Side-chain requirements of a minibinder against Cas4

The starting design was an 88-residue helical minibinder modelled against bacterial Cas4, a CRISPR-associated exonuclease.

Target sequence: MNTVDFQFITPSHVLHYLFCPRFAYFLYVLHIDEHENRRRLVMKGRDIHALKMVQNKEYLRSKIGVKDKVIDLYLSSHKLHLVGRVDEALFLNDGTAAPLDYKFAFWENRIYKTLRIQQTLYALLIEEKYNIPVHKAYLVYVRSKNHIEELPITLETKKNALDIVHEIFSIVNDGSFPNAKVSKRKCEDCAFRNICVR

Starting binder sequence: MIDIFDVVDKDFLEEIIAFVEELNEKHGLNISFEELREVLNEEFPEYAEEIKKAIEENDFEKYLELQDKLKPLMKEKIKEIIRERKKQ

The two are predicted to dock like this:
């Protein structure tokens, strides 16, 4: 018997888990194809032209104290079984690093939970790769004239994100069938409502 | 030459990175995605062209269809590359 093959967790796993832990189970443990929801996500909130992101490789954003950056950074952690790709990793004048992502969206006066968790995961991956602390992340809202928001990354936000990663790992790699823990109203939009025991 | 990873979904890209890392862990290797990128671009130039065309034409159905077809082919090519690296 060879070693057990563990799946790596992506930001898509996190998105689906935050929608409903059972949704992630159906997708990643039972491998039930979910074409209709994927098409809805592409069409509902996104024009295909919006997939084109404008990124200035030379722009350092000196007003937020950026000393240097790496763009299109592919990140992985075998410790966490986690991967991600961040648009920019910033190295700040204060000796910390920070992820920066572009969002083809309007700024709505809050940063949604999915984005907060994803940026925290990028922060953990950046810390592991560079051994440099991360205390904040940045989101650029392209449709609001490149409005930039700062997101605090604290020990508490890191612990919360790690708990989510560990839960997803248990679902995906141990086959643990989770509690739904979502309102029945959310189940009305779920592609798996006809097969879910609720 | 069109870089296929500039025209596919971010989800596609991250799934491919995850697959590479799964294979690295399984086989005790440390092959980076960047290392594979050039070979993968040389293998699938027609897919890159067709995906770019679907973007330009706002053909969402074709865009998704092309990526669904490409993903298993790319995973098989990555497995081939990794098998060859193990022989070396």
């Amino acid at each position: 018997m060879n070693t057990v093959d563990f799946q790596f967790i992506t930001p898509s796993h996190v998105l689906h888990y935050l929608f409903c832990p059972r949704f992630a189970y159906f997708l990643y443990v039972l491998h039930i194809d979910e074409h209709e929801n994927r098409r809805r996500l592409v069409m509902k909130g996104r024009d295909i032209h919006a997939l084109k992101m404008v990124q200035n490789k030379e722009y350092l954003r000196s007003k937020i104290g950026v000393k240097d950056k790496v763009i299109d950074l592919y990140l992985s952690s075998h410790k966490l079984h986690l991967v991600g790709r961040v648009d920019e990793a910033l190295f700040l004048n204060d000796g910390t690093a920070a992820p920066l992502d572009y969002k083809f969206a309007f700024w709505e006066n809050r940063i949604y939970k999915t984005l907060r968790i994803q940026q925290t995961l990028y922060a953990l991956l950046i810390e592991e790769k560079y051994n440099i602390p991360v205390h904040k992340a940045y989101l650029v809202y392209v449709r609001s004239k490149n409005h930039i928001e700062e997101l605090p990354i604290t020990l508490e936000t890191k612990k919360n994100a790690l708990d989510i990663v560990h839960e997803i790992f248990s679902i995906v790699n141990d086959g643990s069938f989770p509690n739904a823990k979502v309102s029945k109203r959310k189940c009305e939009d779920c592609a798996f409502r006809n097969i879910c025991v609720r | 030459m069109i870089d296929i990873f500039d025209v596919v979904d971010k989800d596609f890209l991250e799934e491919i990175i995850a697959f590479v890392e799964e294979l690295n862990e399984k086989h005790g290797l440390n092959i980076s995605f960047e290392e594979l990128r050039e070979v993968l671009n040389e293998e699938f130039p027609e897919y890159a062209e067709e995906i770019k065309k679907a973007i330009e034409e706002n053909d969402f159905e074709k865009y998704l269809e092309l990526q669904d077809k490409l993903k298993p082919l790319m995973k098989e090519k990555i497995k081939e590359i990794i098998r060859e690296r193990k022989k070396q």

Helix 1 of the binder lay across target strands bearing Tyr74, Ser76, Val83 and Arg85, and reached the loop residues Phe8 and His78. Binder helix 2 also met target Tyr74, while helices 3 and 4 faced the target's largely helical stretch from Arg38 to Leu51. All structures and outcomes described here were predicted by a model, and none was measured experimentally. Each design carried edits to the binder and was compared with its parent, the best design up to that point.

1. Glu21Lys/Glu34Ser/Asp68Leu greatly decreased predicted affinity. In helix 1, Glu21 had hydrogen-bonded to target Ser76 and His78, whereas lysine lay against target Phe8 and Ser76 without either bond. Ser34 in helix 2 lost contact with target Tyr74, and Leu68 in helix 4 could not keep the salt bridge to target Arg38. The lost polar pairings were a plausible cause, although their separate costs were unresolved.

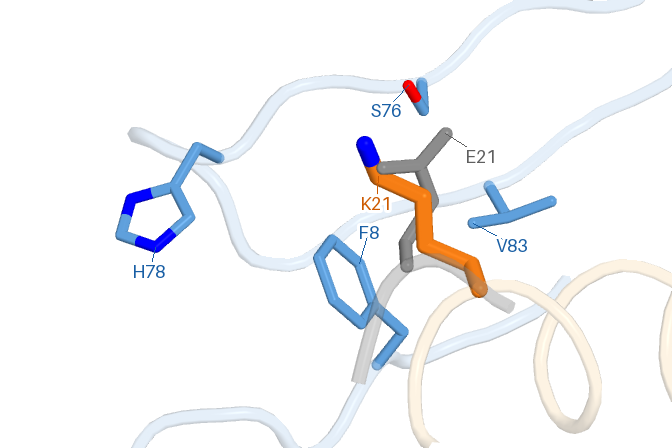
Glu21Lys near target Phe8, Ser76, His78 and Val83, with the old side chain gray, the new one orange and target residues blue. Each close-up shows one of several predicted models, with close polar atoms joined by dashes; some don't hold up in repeat predictions, and the text doesn't count them.

2. Glu25Ser/Lys26Tyr/Asn58Leu ranked lower than the parent. On helix 1, the hydrogen bonds from Glu25 to target His78 and His81 disappeared, as did the salt bridge from Lys26 to target Asp5. Both replacements rested on target Phe6 in a shifted pose, and loop residue 58 left target His49. The new contacts apparently failed to repay these losses.

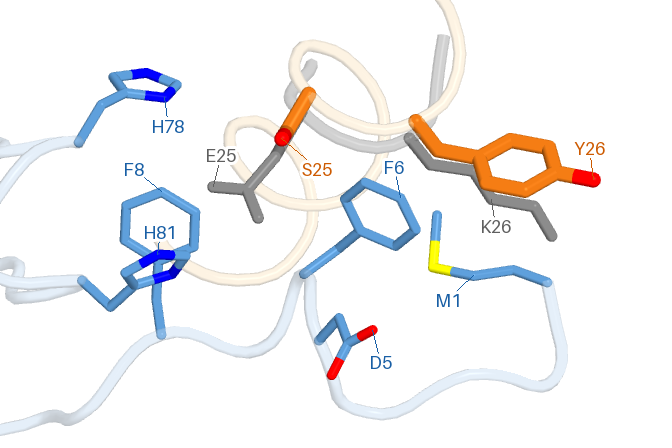
Glu25Ser/Lys26Tyr with target Asp5, Phe6, His78 and His81.

3. Ile55Val left predicted affinity essentially unchanged. The helix 3 isoleucine had leaned against target Ile48, while valine, one carbon smaller, only grazed target His49. That hydrophobic contact therefore seemed to contribute little, and the starting design remained the parent.

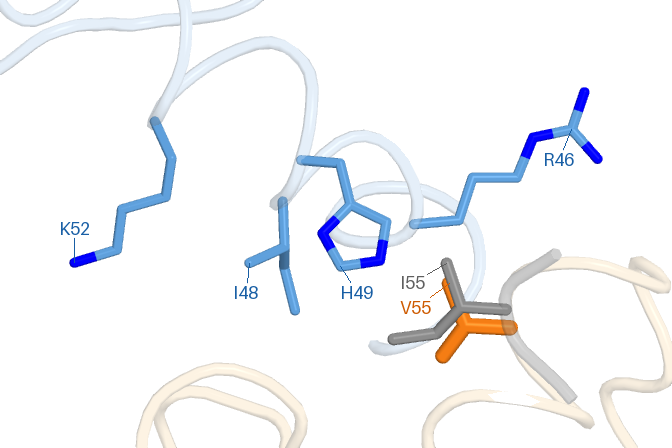
Ile55Val with target Arg46, Ile48, His49 and Lys52.

4. With Ile17Phe, the modelled interaction became stronger. Isoleucine in helix 1 had touched target Tyr74 and Val83, and phenylalanine kept both while extending to Leu75 and Ser76. The broad aromatic ring probably covered this strand surface more fully. Among other adjustments, binder Lys10 gained a salt bridge to target Asp87, and binder Ala18 met target Phe8 as binder Glu22 left it. This design became the parent.

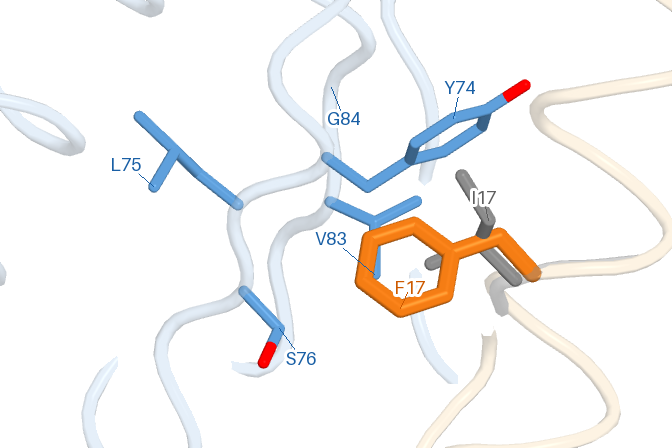
Ile17Phe with target Tyr74, Leu75, Ser76 and Val83.

5. Glu14Gln/Phe17Leu/Leu64Glu gave a poorer predicted binder. Gln14 in helix 1 preserved the hydrogen bond to the backbone of target Arg85 but lost the one to Tyr122. Leu17 reached only target Val83, consistent with the value of a ring there. In helix 4, Glu64 stayed against target Arg38 and added Val42, without forming a salt bridge. No single edit could be blamed.

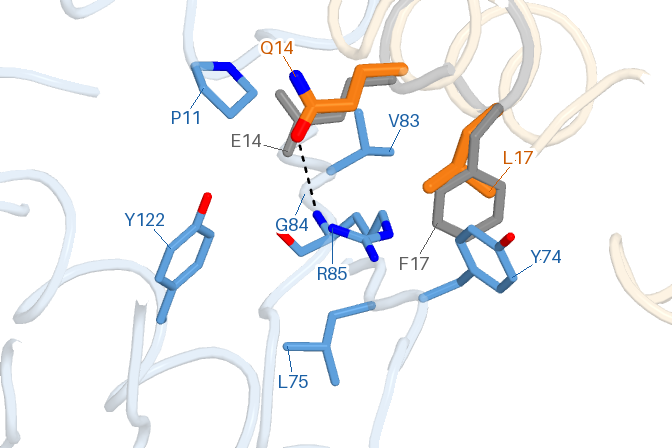
Glu14Gln/Phe17Leu with target Tyr74, Val83, Arg85 and Tyr122.

6. After Ala18Ile/Phe60Gln/Asp68His, predicted affinity was lower. Ile18 in helix 1 added contact with target Thr10, but in helix 4 Gln60 lost target Arg46 and His68 gave up the salt bridge to target Arg38. The binder also moved, parting its Lys10 from target Asp87, Asp101 and the Arg85 backbone. Some of the penalty may thus have arisen away from the edited sites.

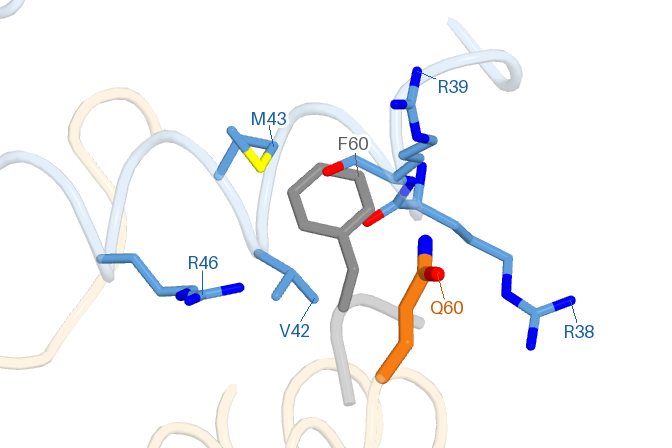
Phe60Gln with target Arg39, Val42, Met43 and Arg46.

7. Asp11Asn/Phe33Val/Phe60Val ranked about level with the parent. Asn11 in helix 1 only brushed target Ser12, to which aspartate had hydrogen-bonded. Val33 in helix 2 still reached target Tyr74, and residue 60 in helix 4 exchanged target Val42 and Arg46 for Met43 and Ile48. Smaller hydrophobic groups appeared adequate at both sites, but the edits were not carried forward.

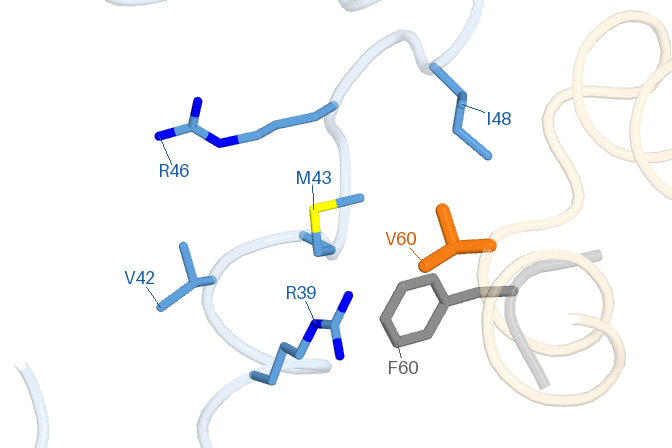
Phe60Val with target Val42, Met43, Arg46 and Ile48.

8. Glu14Gln/Phe17Lys/Glu21Ile produced a far poorer predicted binder. It could not be placed reliably on the target, so its contacts were unknown. In the parent, these helix 1 residues had bonded to target Arg85, Tyr122 and His78 and covered the surface around Tyr74 and Val83. Putting a charge on that largely nonpolar patch while removing the flanking carboxylates may have undermined the whole helix's fit.

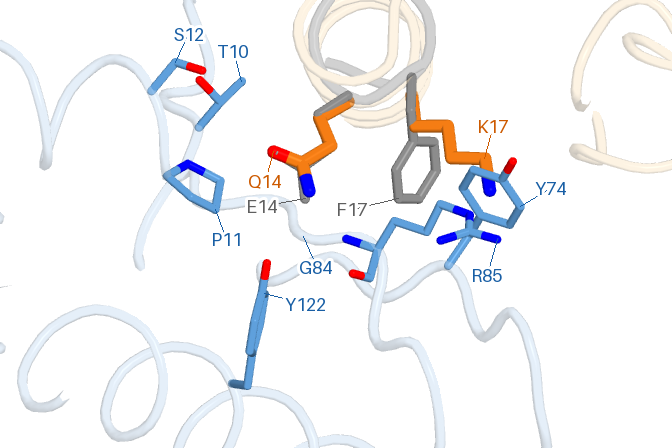
Glu14Gln/Phe17Lys laid onto the parent's pose, with target Pro11, Tyr74, Arg85 and Tyr122.

9. Lys26Phe made no appreciable difference to predicted affinity. The lysine, late in helix 1, had rested against target Phe6 in this parent, whereas phenylalanine found no lasting partner. Binder Lys10 also lost its hydrogen bonds to target Arg85 and Tyr122, which suggested that these were dispensable. The edit was not retained.

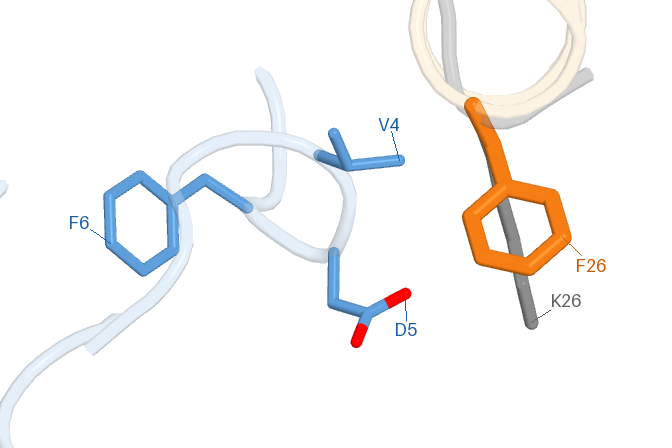
Lys26Phe with target Val4, Asp5 and Phe6.

10. With Glu61Asp, the modelled interaction was about as strong as before. The shorter acid in helix 4 scarcely reached target Arg39, with which glutamate had formed a salt bridge. Ion pairs often yield little net gain because both charges must shed water, which could explain the tolerance. The parent was kept.

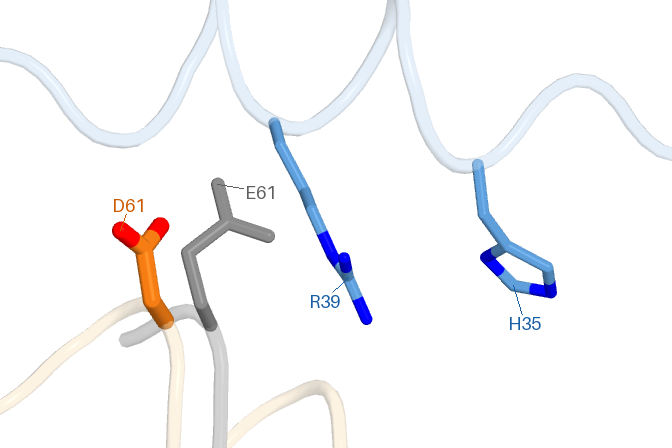
Glu61Asp with target His35 and Arg39.

11. Glu25Asp increased predicted affinity. Glutamate in helix 1 had touched target Phe6 and Phe8 and hydrogen-bonded to His78 and His81, while aspartate engaged His78 alone. The pose shifted, bringing binder Leu64 against target Arg40 and removing the hydrogen bonds from binder Lys10 to target Arg85 and Tyr122. These contacts did not readily explain the gain. The design became the parent.

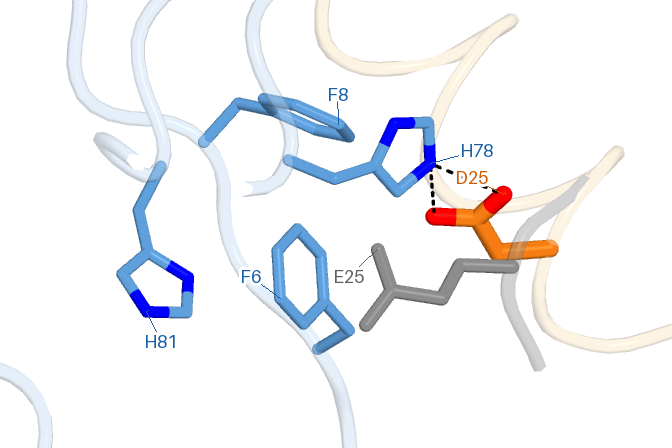
Glu25Asp with target Phe6, Phe8, His78 and His81.

12. Asp9Pro/Leu13Ser/Asp25Glu ranked higher and became the parent. In helix 1, Leu13 had simply lain against target Arg85, whereas serine hydrogen-bonded to it and touched target Tyr74. As the binder resettled, its Phe5 backbone and Asp6 side chain also engaged Arg85. The restored Glu25 recovered target Phe6, Phe8 and His81. Loop residue 9 had no stable contact in either form, although proline may have stiffened the approach to helix 1. The polar network around target Arg85 offered a plausible explanation, but no edit could be credited alone.

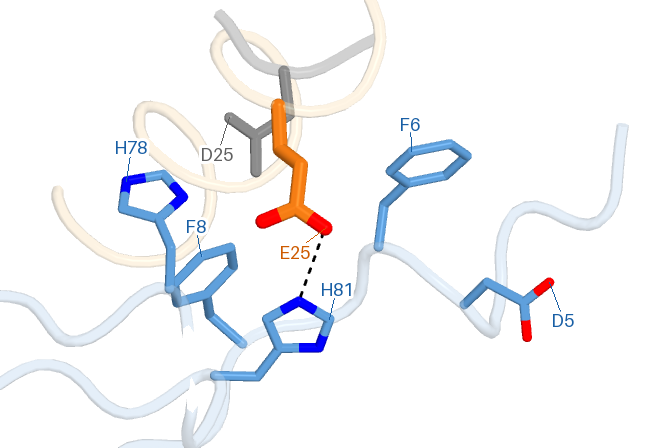
Asp25Glu with target Phe6, Phe8, His78 and His81.

13. Ala54Leu neither increased nor decreased predicted affinity noticeably. This helix 3 position made no persistent contact with the target as either alanine or leucine, so the added hydrophobic bulk presumably had nothing to bury at the interface. Alanine was retained.

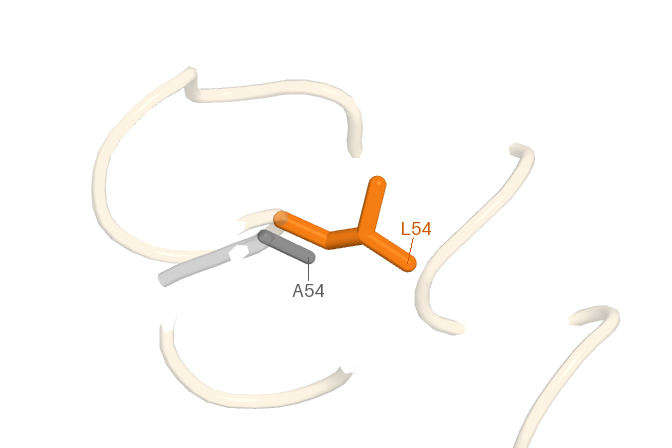
Ala54Leu, with no target residue near enough to be drawn.

14. Phe5Tyr/Glu21Asp/Glu61Arg made the modelled interaction much weaker. Loop residue 5 kept its backbone hydrogen bond to target Arg85, although neighbouring binder Asp6 lost its salt bridge. Asp21 held target Phe8 and Ser76 but no longer reached His78 or Val83. Arg61 replaced the bridge to target Arg39 with a like charge that made no steady contact. Since that bridge had been expendable in design 10, the shortened residue 21 or repulsion at residue 61 seemed likelier causes.

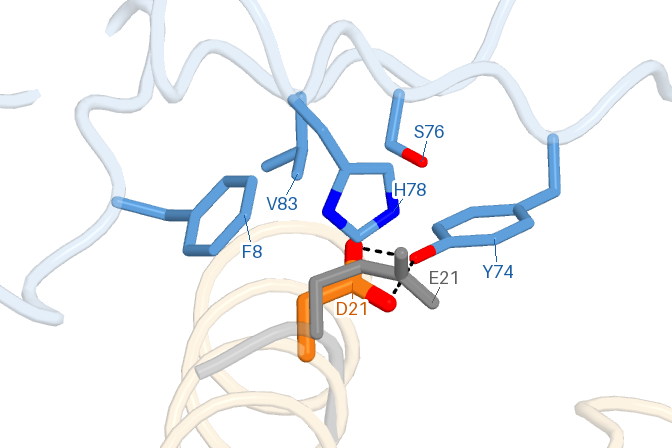
Glu21Asp with target Phe8, Ser76, His78 and Val83.

15. Ile55Val, made on the current parent, left the ranking much the same. Here isoleucine contacted target His49, and valine instead settled against target Ile48 and Lys52. As in design 3, this part of helix 3 changed partners without evident consequence, and the edit was not kept.

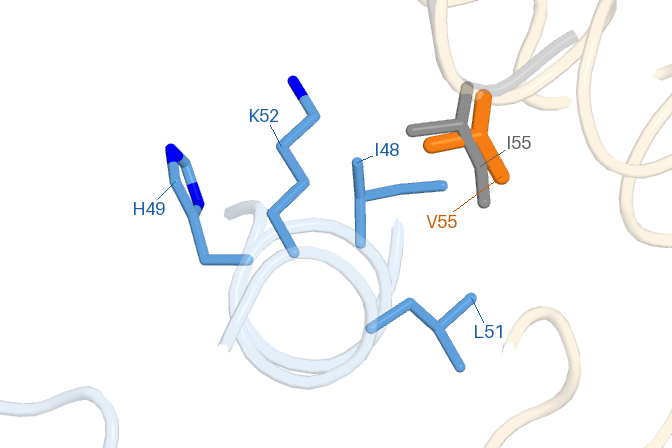
Ile55Val with target Ile48, His49, Leu51 and Lys52.

16. For Glu14Gly/Glu21Gln/Glu25Tyr, predicted affinity was far lower. Gly14 lost the hydrogen bonds to target Tyr122 and the Arg85 backbone, and glycine may also have destabilized helix 1. Gln21 bonded to target Ser76 but not His78, while Tyr25 lay against target Phe6 and His78 without bonding to either histidine. The polar links from binder Phe5, Asp6 and Ser13 to target Arg85 vanished too, suggesting that the glutamates collectively held the helix in place.

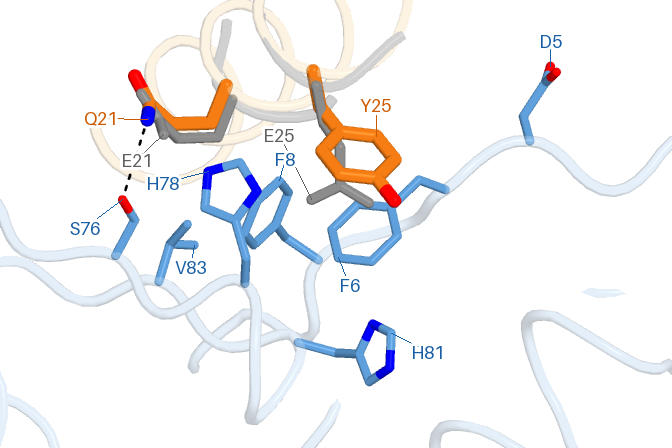
Glu21Gln/Glu25Tyr with target Phe6, Phe8, Ser76, His78 and His81.

17. Glu56Leu yielded a predicted binder comparable to the parent. Neither side chain engaged the target consistently from this helix 3 site. Binder Glu25 and Lys26 both lost touch with target Phe6, implying that those contacts mattered little. The parent stood.

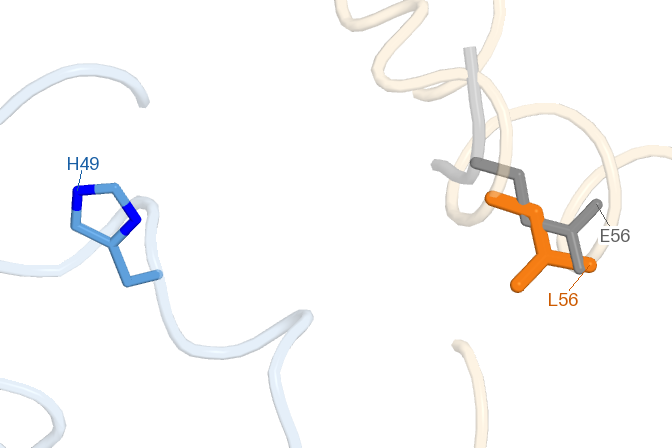
Glu56Leu with target His49.

18. With Arg37Met, predicted affinity held roughly steady. Arginine in helix 2 had formed a salt bridge with target Asp72 while lying near the like charge of target Arg85. Methionine shed both interactions and rested on target Tyr74, so losses and gains may have cancelled. The edit was not adopted.

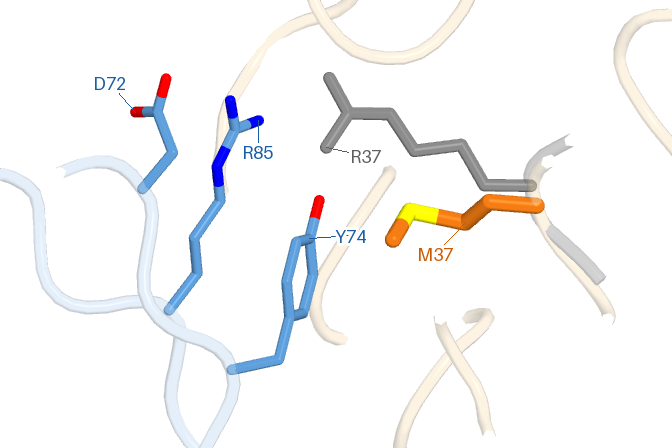
Arg37Met with target Asp72, Tyr74 and Arg85.

Design 12 was the best overall, ranking far higher than the starting design and having a confidently predicted interface. It differed from the start by Asp9Pro/Leu13Ser/Ile17Phe, position 25 having returned to glutamate.

Final binder sequence: MIDIFDVVPKDFSEEIFAFVEELNEKHGLNISFEELREVLNEEFPEYAEEIKKAIEENDFEKYLELQDKLKPLMKEKIKEIIRERKKQ

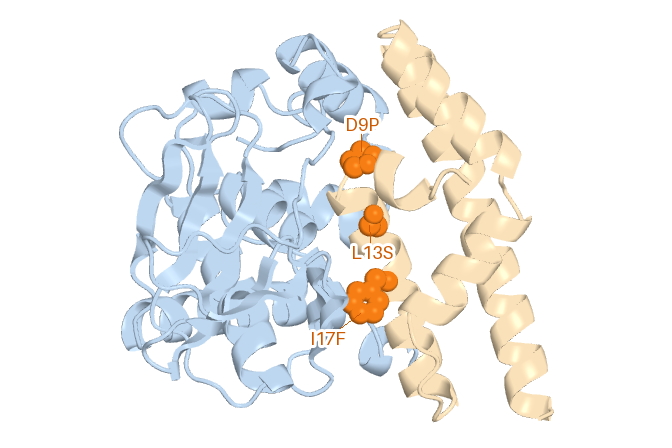
The whole final complex, with the target pale blue, the binder pale orange and the side chains that differ from the start as orange spheres.

The predictions favored an interface carried mainly by binder helix 1. The clearest preference was for phenylalanine at position 17, spanning target Tyr74, Leu75, Ser76 and Val83. On either side, the best design placed Glu14 against target Tyr122 and the Arg85 backbone, and Glu21 against target Ser76 and His78. Every design that replaced either glutamate ranked lower, though always with other edits present. Position 25 appeared to suit an acid able to bond to target His78, with aspartate preferred in the only direct comparison and glutamate present in the best design. That design also surrounded target Arg85 with binder Ser13, Asp6 and the Phe5 backbone, and paired binder Lys10 with target Asp87 and Asp101.

The predictions were more permissive elsewhere, accepting valine at binder positions 33, 55 and 60, methionine at 37, leucine at 54 and 56, and aspartate at 61. On the evidence of combined edits, they disfavored leucine or lysine at 17, shortening, neutralizing or reversing the charge of Glu21, removing the acids at 14 and 25, placing a positive charge opposite target Arg39, and giving up the salt bridge from binder Asp68 to target Arg38.